# A nanobody at the surface of RAD1

## The target and its site

RAD1 is a cell cycle checkpoint protein, one subunit of the ring-shaped 9-1-1 clamp that responds to DNA damage. The site considered here consists mostly of loops and combines acidic side chains with exposed aromatic ones. The binder is a 114-residue nanobody, numbered sequentially along its chain rather than by an antibody scheme.

Target sequence: MSVLSQHEVVDEDYLFEAYLDSVKHISILLRAVNFKDNATCFATDKGLKVTVEDSKCVQASAFIQREVFQQYTLNDEQVAFKINISVLVECLNIFGGSSTALKMCYQGYGFPLTLLLEEGGVITDCSIRTLEAEEILDFNFSAVNVLNKIILRSECLKEVFAELDSSSDLVEILLSPDPPYFRISTVGTAGDTKVTCCFVLYTIT

Starting nanobody: QVQLVESGGGLVQAGGSLRLSCAASGSNSNFRRMGWYRQAPGKQRELVAAITRSGRPYYADSVKGRFTLSRDNAKNTVYLQMNSLKPEDTAVYYCNVDLRGRYWGQGTQVTVSS

Here is the predicted structure of the unmutated complex.
């Protein structure tokens, strides 16, 4: 049992606090959506959603269900803040092992996100500056007739964006019932950059 | 559902004092924390001080030792005593309950002349 699971936190000091006995799975999820530096974190009674958005054109979300946490306390209907996701991922991997326990604490607007990390009885803390959460496009998919659906690993999406020509203003997205089922490409004056994902899963509705 | 009324701002010379107050009202008035934020022209709103229901305060480094925060739980009112005021304290001061950062009043202007 981790020392952090017994660490007393005064409830009135935090809007959000959560405990994980291992950061292994959350680190994998966050790496899969880490294609831009900043993420908006939304904590609700259903869990923690971490959303990365680029220029309101591309959005990816990782959702960690409340039940995944060994302790999860929310002293508001919802809590939102913006952080640098790369810094978060680096902090989660500070020990480099697979057995790191985590206590997350957020006191409120203007305070950092505090991480208490423990492995092998060694405890360290990280404080990540928070920014005001920005308005995120709300894709209400249940209210829209879905024409095409692609399910892919978030690491695949990260690799796609890492390979695109960042100087291009335009991106072409191909959805096809025949290979290549899903392709993202950029068009530039010097030439084209095309990136194809390994898998495409979609449902015709 | 919660109303916040800030008062006590004004014009004061450097080295002077002001006392801000904020009354919170609403159907769910058991606020865990109350606090003050400030926003100078062209700058982001920043946390100045916050206080728990039990009376434990937090102060930003820039105001520590000069500002004192207290609250009256029966009145749902928080007070910010500002002493040794500096021109860089000039801002609109806003209070916030539970430090949620979502709902803001009109604030109260504090201007410190040199």
């Amino acid at each position: 049992m981790s020392v952090l699971s017994q660490h007393e936190v005064v409830d009135e000091d935090y809007l959000f606090e959560a405990y994980l006995d291992s950061v292994k799975h959350i680190s994998i999820l966050l790496r899969a959506v880490n294609f831009k530096d900043n993420a908006t974190c939304f904590a609700t009674d259903k869990g923690l959603k971490v959303t990365v958005e680029d220029s309101k054109c591309v959005q990816a979300s990782a959702f960690i269900q409340r039940e995944v946490f060994q302790q999860y306390t929310l002293n508001d209907e919802q809590v939102a803040f913006k952080i640098n996701i790369s810094v978060l991922v680096e902090c989660l991997n500070i020990f480099g092992g697979s057995s790191t326990a985590l206590k997350m604490c957020y006191q409120g607007y203007g305070f950092p996100l505090t991480l208490l990390l423990e492995e092998g009885g060694v405890i360290t803390d990280c404080s990540i500056r928070t920014l005001e959460a920005e308005e995120i496009l709300d894709f209400n998919f249940s209210a829209v007739n879905v024409l095409n659906k692609i399910i892919l690993r978030s690491e695949c999406l990260k690799e796609v964006f890492a390979e695109l020509d960042s100087s291009s203003d335009l991106v072409e997205i191909l959805l096809s019932p025949d290979p290549p089922y899903f392709r993202i490409s950029t068009v530039g004056t010097a030439g084209d950059t095309k990136v194809t994902c390994c898998f495409v899963l979609y449902t015709i509705t | 559902q919660v109303q916040l009324v800030e008062s006590g701002g004004g014009l004061v010379q450097a080295g002077g004092s002001l006392r801000l107050s904020c009354a919170a009202s609403g159907s769910n008035s058991n606020f865990r924390r109350m606090g003050w934020y400030r926003q100078a022209p062209g700058k982001q709103r920043e946390l100045v001080a916050a206080i728990t229901r039990s009376g434990r305060p937090y102060y930003a480094d820039s105001v520590k030792g000069r500002f004192t925060l207290s609250r009256d739980n029966a009145k749902n009112t928080v007070y910010l005593q500002m002493n040794s005021l500096k021109p860089e304290d000039t801002a609109v001061y806003y209070c916030n309950v539970d430090l949620r950062g979502r709902y803001w009043g009109q604030g109260t202007q504090v201007t410190v002349s040199s």

All structures are computed, and every statement about binding is a prediction from those models rather than a measurement.

Initially, the binder's R32 and R33 in CDR1 and T52, R53, S54 and R56 in CDR2 meet the target's acidic D11–D13 stretch. In CDR3, R100 and R102 pair with target D76, while L99 joins framework residues against target Y109 and F111. Each round edits the parent, meaning the best design so far, and is compared with it.

## CDR2, CDR3 and the acidic loops

In round 1, S54R/R102E yields a binder predicted to grip the target far less firmly than the parent. In the parent, S54 in CDR2 hydrogen-bonds to target E12, and R102 in CDR3 forms a salt bridge with target D76. The variant has no reliable modelled placement. A glutamate facing D76 could be repelled, but the edits cannot be separated.

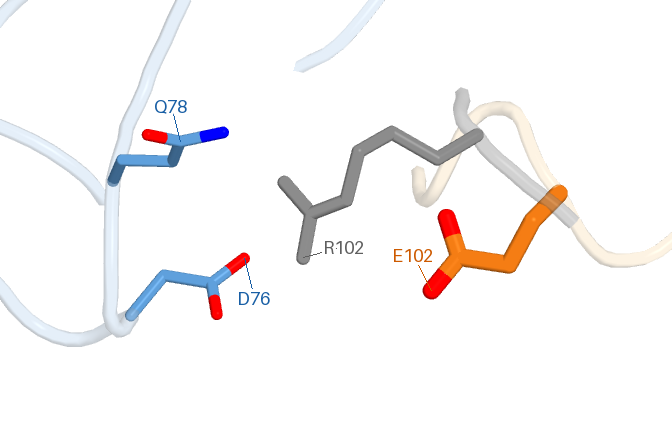
R102E beside target D76 and Q78, with the old side chain in gray, the new one in orange and target residues in blue. Each close-up shows one of several predicted models, with close polar atoms joined by dashes; the text goes by what most predictions agree on, which may be fewer bonds.

Round 2's edit, T52H, leaves predicted affinity about as it is. The CDR2 threonine rests against target E12, whereas histidine hydrogen-bonds to it. Binder R45 and R100 also gain contact with target Y109 and L15, respectively, but these additions bring no clear advantage, and the parent stays.

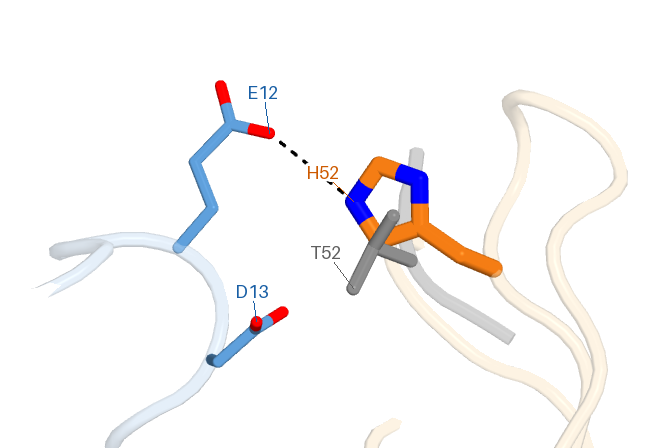
T52H beside target E12 and D13.

In round 3, S54N is probably a wash for modelled binding. Asparagine gives up the serine's hydrogen bond to target E12, and binder R53 and R56 lose their salt bridges to target E12 and D13. Binder R32 gains one to D13, which may compensate. The parent is retained.

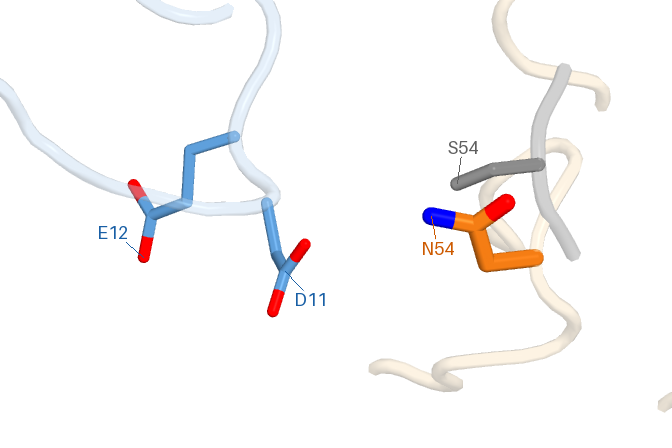
S54N near target D11 and E12.

The affinity of round 4's D98N variant is estimated to be higher than the parent's. This CDR3 residue only grazes target L15 as aspartate, and L15 and Q107 as asparagine, while binder R53 loses its salt bridge to target E12. The contacts do not explain the gain, though removing a negative charge near an acidic surface plausibly helps. D98N is carried forward.

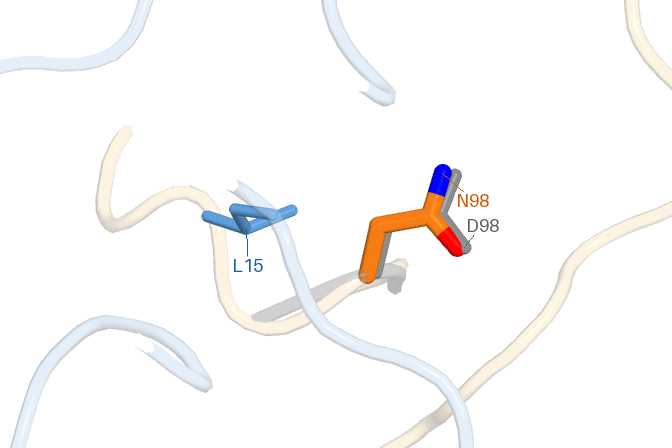
D98N beside target L15.

## CDR1 and its neighbours

The computed verdict on R33H, in round 5, is reduced binding. The CDR1 arginine hydrogen-bonds to target Q107, whereas histidine lies against target D13. Binder L99 picks up Q107, and L47 loses contact with target G110. The shorter, largely neutral histidine probably cannot replace arginine's reach and charge.

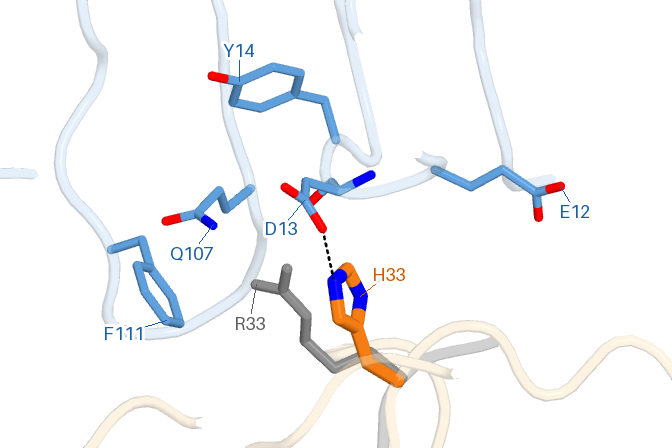
R33H among target E12, D13, Y14, Q107 and F111.

In round 6, the R32N/G101W variant seems, by prediction, to have lower affinity than the parent. R32 lies against target D13 and N75, but asparagine only brushes E12 and N75. In CDR3, tryptophan turns glycine's marginal contact into packing against target A80, Y109 and A133. Either the lost CDR1 contact or the loss of a flexible glycine might outweigh that added surface.

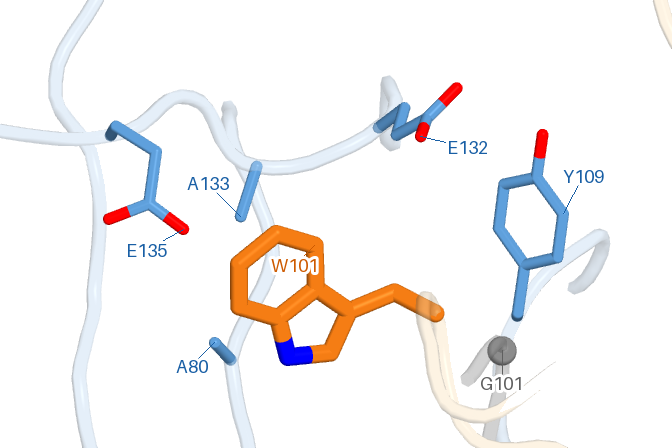
G101W near target A80, Y109, E132 and A133.

Round 7's R32Y/T52Y yields a binder expected to hold the target far less firmly. The parent's R32 contacts target D13 and N75, and its T52 contacts E12, but the variant cannot be placed with confidence. Losing a positive charge while adding bulky rings beside the acidic loop may be responsible.

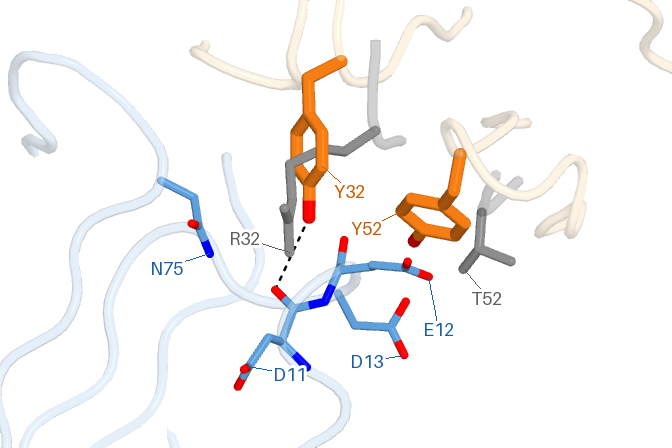
R32Y/T52Y with target D11, E12, D13 and N75.

## Positions 52 and 100 across the site

In round 8, T52R/R100S improves predicted affinity. Where threonine only rests on target E12, arginine forms salt bridges with E12 and D13. Serine at 100 gives up the salt bridge to target D76 and lightly touches L15, D76 and Y109. Binder R33 shifts its hydrogen bond to the backbone of target Q107, and R45 gains contact with target Y109. This round cannot apportion the credit, and both edits join D98N in the parent.

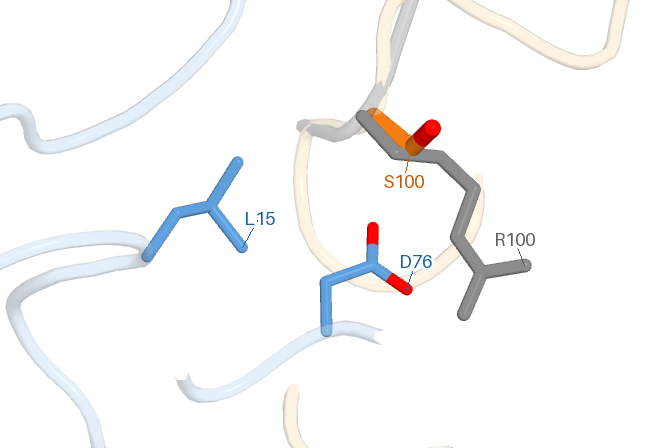
R100S beside target L15 and D76.

Round 9's R33Y/R52N is a probable impairment to modelled binding. R33 hydrogen-bonds to the backbone of target E12, D13 and Q107, whereas tyrosine bonds only to Q107. Asparagine at 52 loses the salt bridges to E12 and D13 and makes no stable contact. Together the edits strip positive charge and hydrogen bonds from the acidic loop, a likely cause.

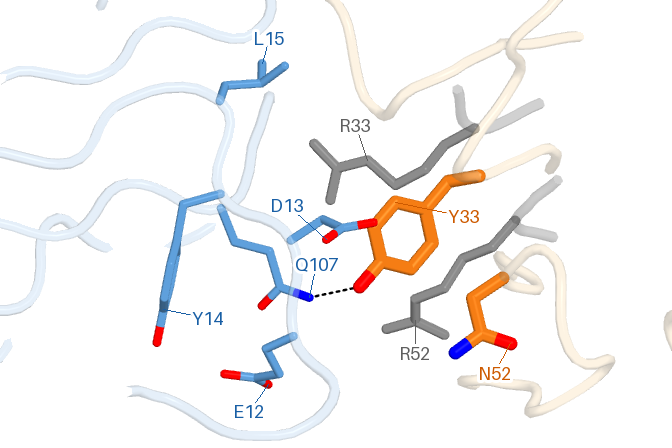
R33Y/R52N near target E12, D13, L15 and Q107.

The affinity of round 10's S100R variant is estimated to be far below the parent's. This reversion replaces serine's light contacts with packing and a salt bridge to target D76, yet binder R102 loses contact with target Q78, and R33 loses its bond to the target's Q107 backbone. The long side chain may displace its neighbours. With R52 present, serine is clearly favored, suggesting that R100S contributes to the gain in round 8.

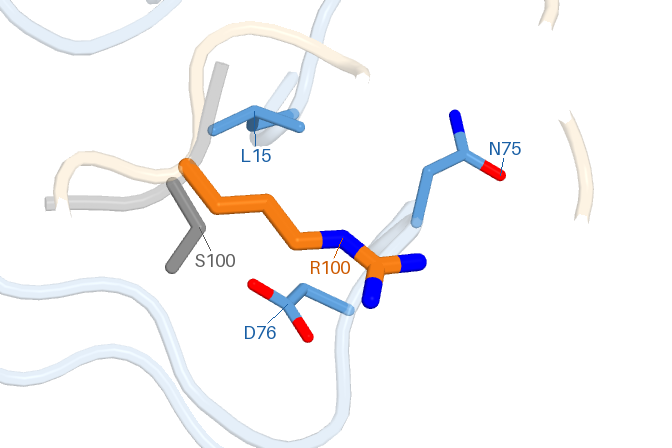
S100R beside target L15, N75 and D76.

For R52Y, in round 11, the computed verdict is essentially unchanged binding. Tyrosine trades the salt bridges with target E12 and D13 for packing against D13, so a charge at 52 appears dispensable. This tolerance also casts suspicion on R32Y in round 7, although the parent differs. R52 is kept.

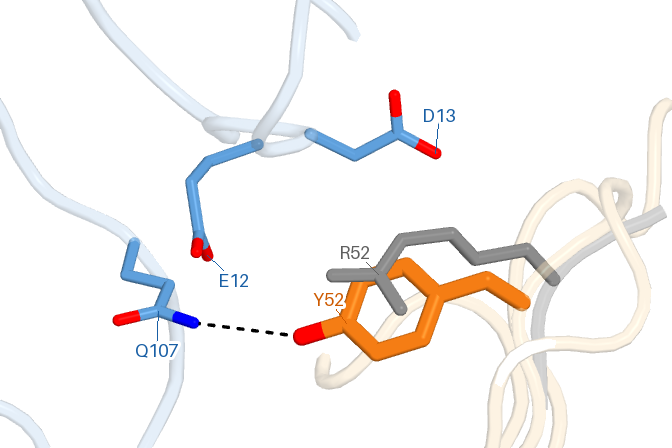
R52Y beside target E12, D13 and Q107.

In round 12, S100L appears in the models to have much lower affinity than the parent. Leucine presses against target L15 and D76, which serine only skims, and binder R102 again loses target Q78. Since charged arginine and nonpolar leucine share this effect, size is the likelier problem.

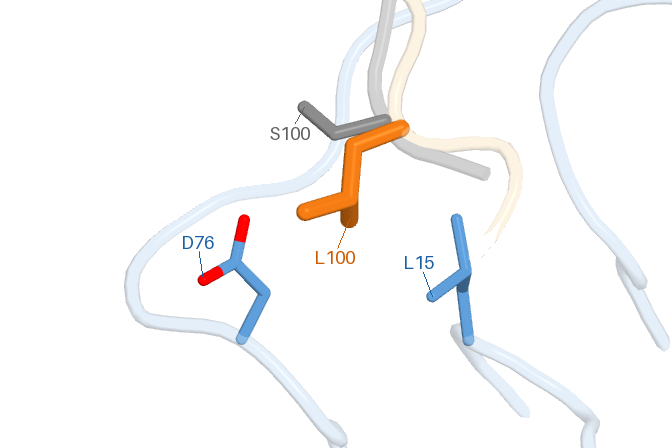
S100L beside target L15 and D76.

## The CDR3 flank and the interface rim

Round 13's N28S/R102M yields a binder predicted to grip far less firmly. N28 in CDR1 has no persistent target contact, whereas R102 lies against target Q78. The variant finds no dependable binding position. Losing the arginine's charge near target D76 is the more plausible cause, though it is not isolated.

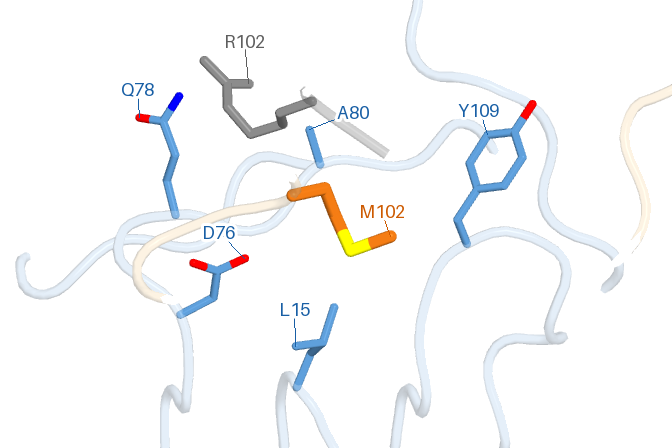
R102M, with the variant laid onto the earlier design's pose, near target D76, Q78 and Y109.

In round 14, N28K/R102P greatly weakens predicted affinity. Lysine at 28, like asparagine, makes no lasting contact, and proline loses the arginine's packing on target Q78. Proline also restricts the backbone and may distort CDR3.

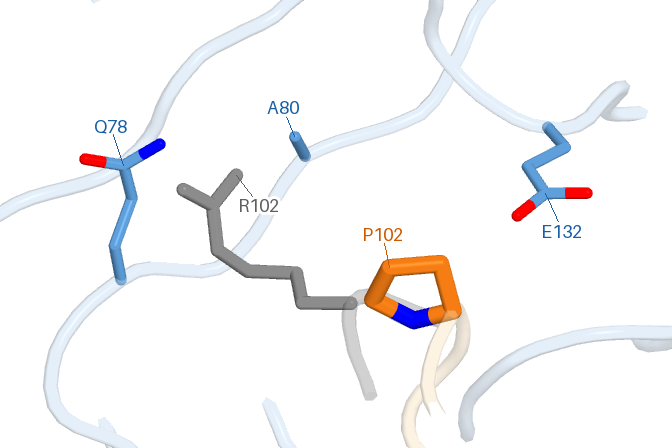
R102P near target Q78, A80 and E132.

Round 15's S29F/R53A is a probable improvement in modelled binding. Position 29 in CDR1 makes no consistent contact as either residue. R53 in CDR2 has none in this parent, and alanine only grazes target E12. Elsewhere, binder N98 gains a hydrogen bond to the backbone of target N75. The benefit may come indirectly from loop shape, and neither edit can be credited alone. Both are carried forward.

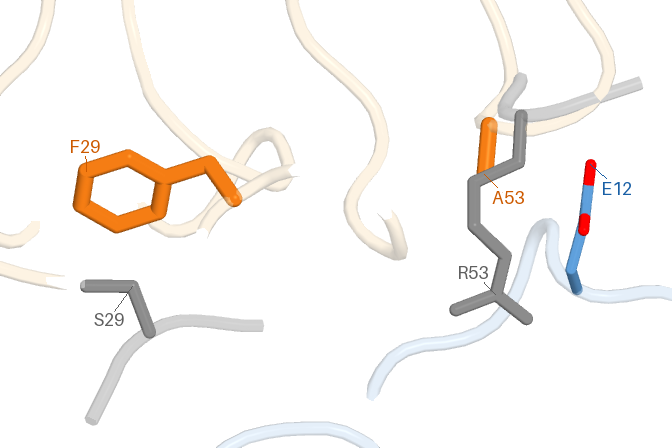
S29F/R53A shown with target E12.

The affinity of round 16's R52S/R102E variant is estimated to be far lower than the parent's. Serine hydrogen-bonds to target E12 but loses the salt bridge to D13, while binder R56 gains one there. R102 pairs with target D76 and rests on Q78, whereas glutamate puts a negative charge close to D76. That repulsion is the likelier cause, given the tolerance seen at 52.

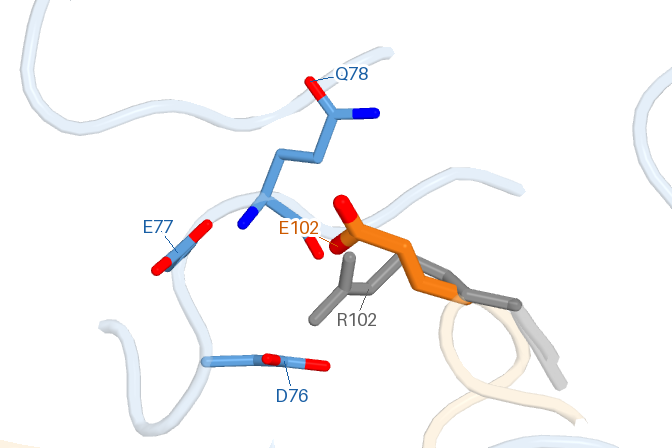
R102E beside target D76, E77 and Q78.

## The interface as a whole

The best design is that of round 15, carrying S29F/T52R/R53A/D98N/R100S. It is predicted to bind far better than the starting nanobody, and its interface is modelled with confidence.

Final nanobody: QVQLVESGGGLVQAGGSLRLSCAASGSNFNFRRMGWYRQAPGKQRELVAAIRASGRPYYADSVKGRFTLSRDNAKNTVYLQMNSLKPEDTAVYYCNVNLSGRYWGQGTQVTVSS

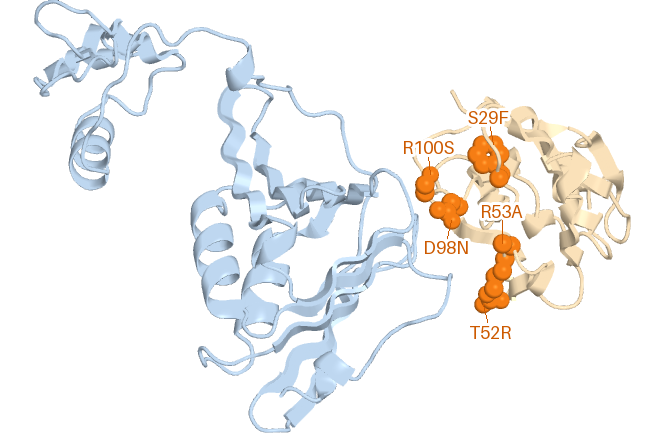
The final complex, with the target in pale blue, the binder in pale orange and side chains that differ from the start as orange spheres.

The predictions favor arginines at particular places along RAD1's acidic loops. Binder R33 hydrogen-bonds to the backbone of target D13 and Q107, R32 to that of target N75, and R102 pairs with target D76 while resting on Q78. Every variant replacing one of these fares worse, although only position 33 is tested alone. Position 52, facing target E12 and D13, is more permissive: histidine matches threonine, and tyrosine matches arginine.

Binder Y37, R45 and W104 pack against target Y109, L47 covers target F111, and L99 makes a backbone hydrogen bond with Y109. These positions are never edited, so their importance is inferred from structure alone.

In CDR3, the predictions favor neutral asparagine over aspartate at 98 and a small serine at 100. Outside the main contacts, they favor F29 and A53 as a pair. They argue against acidic residues at 98 or 102, and against bulk at 100, even when it adds a salt bridge or more packing.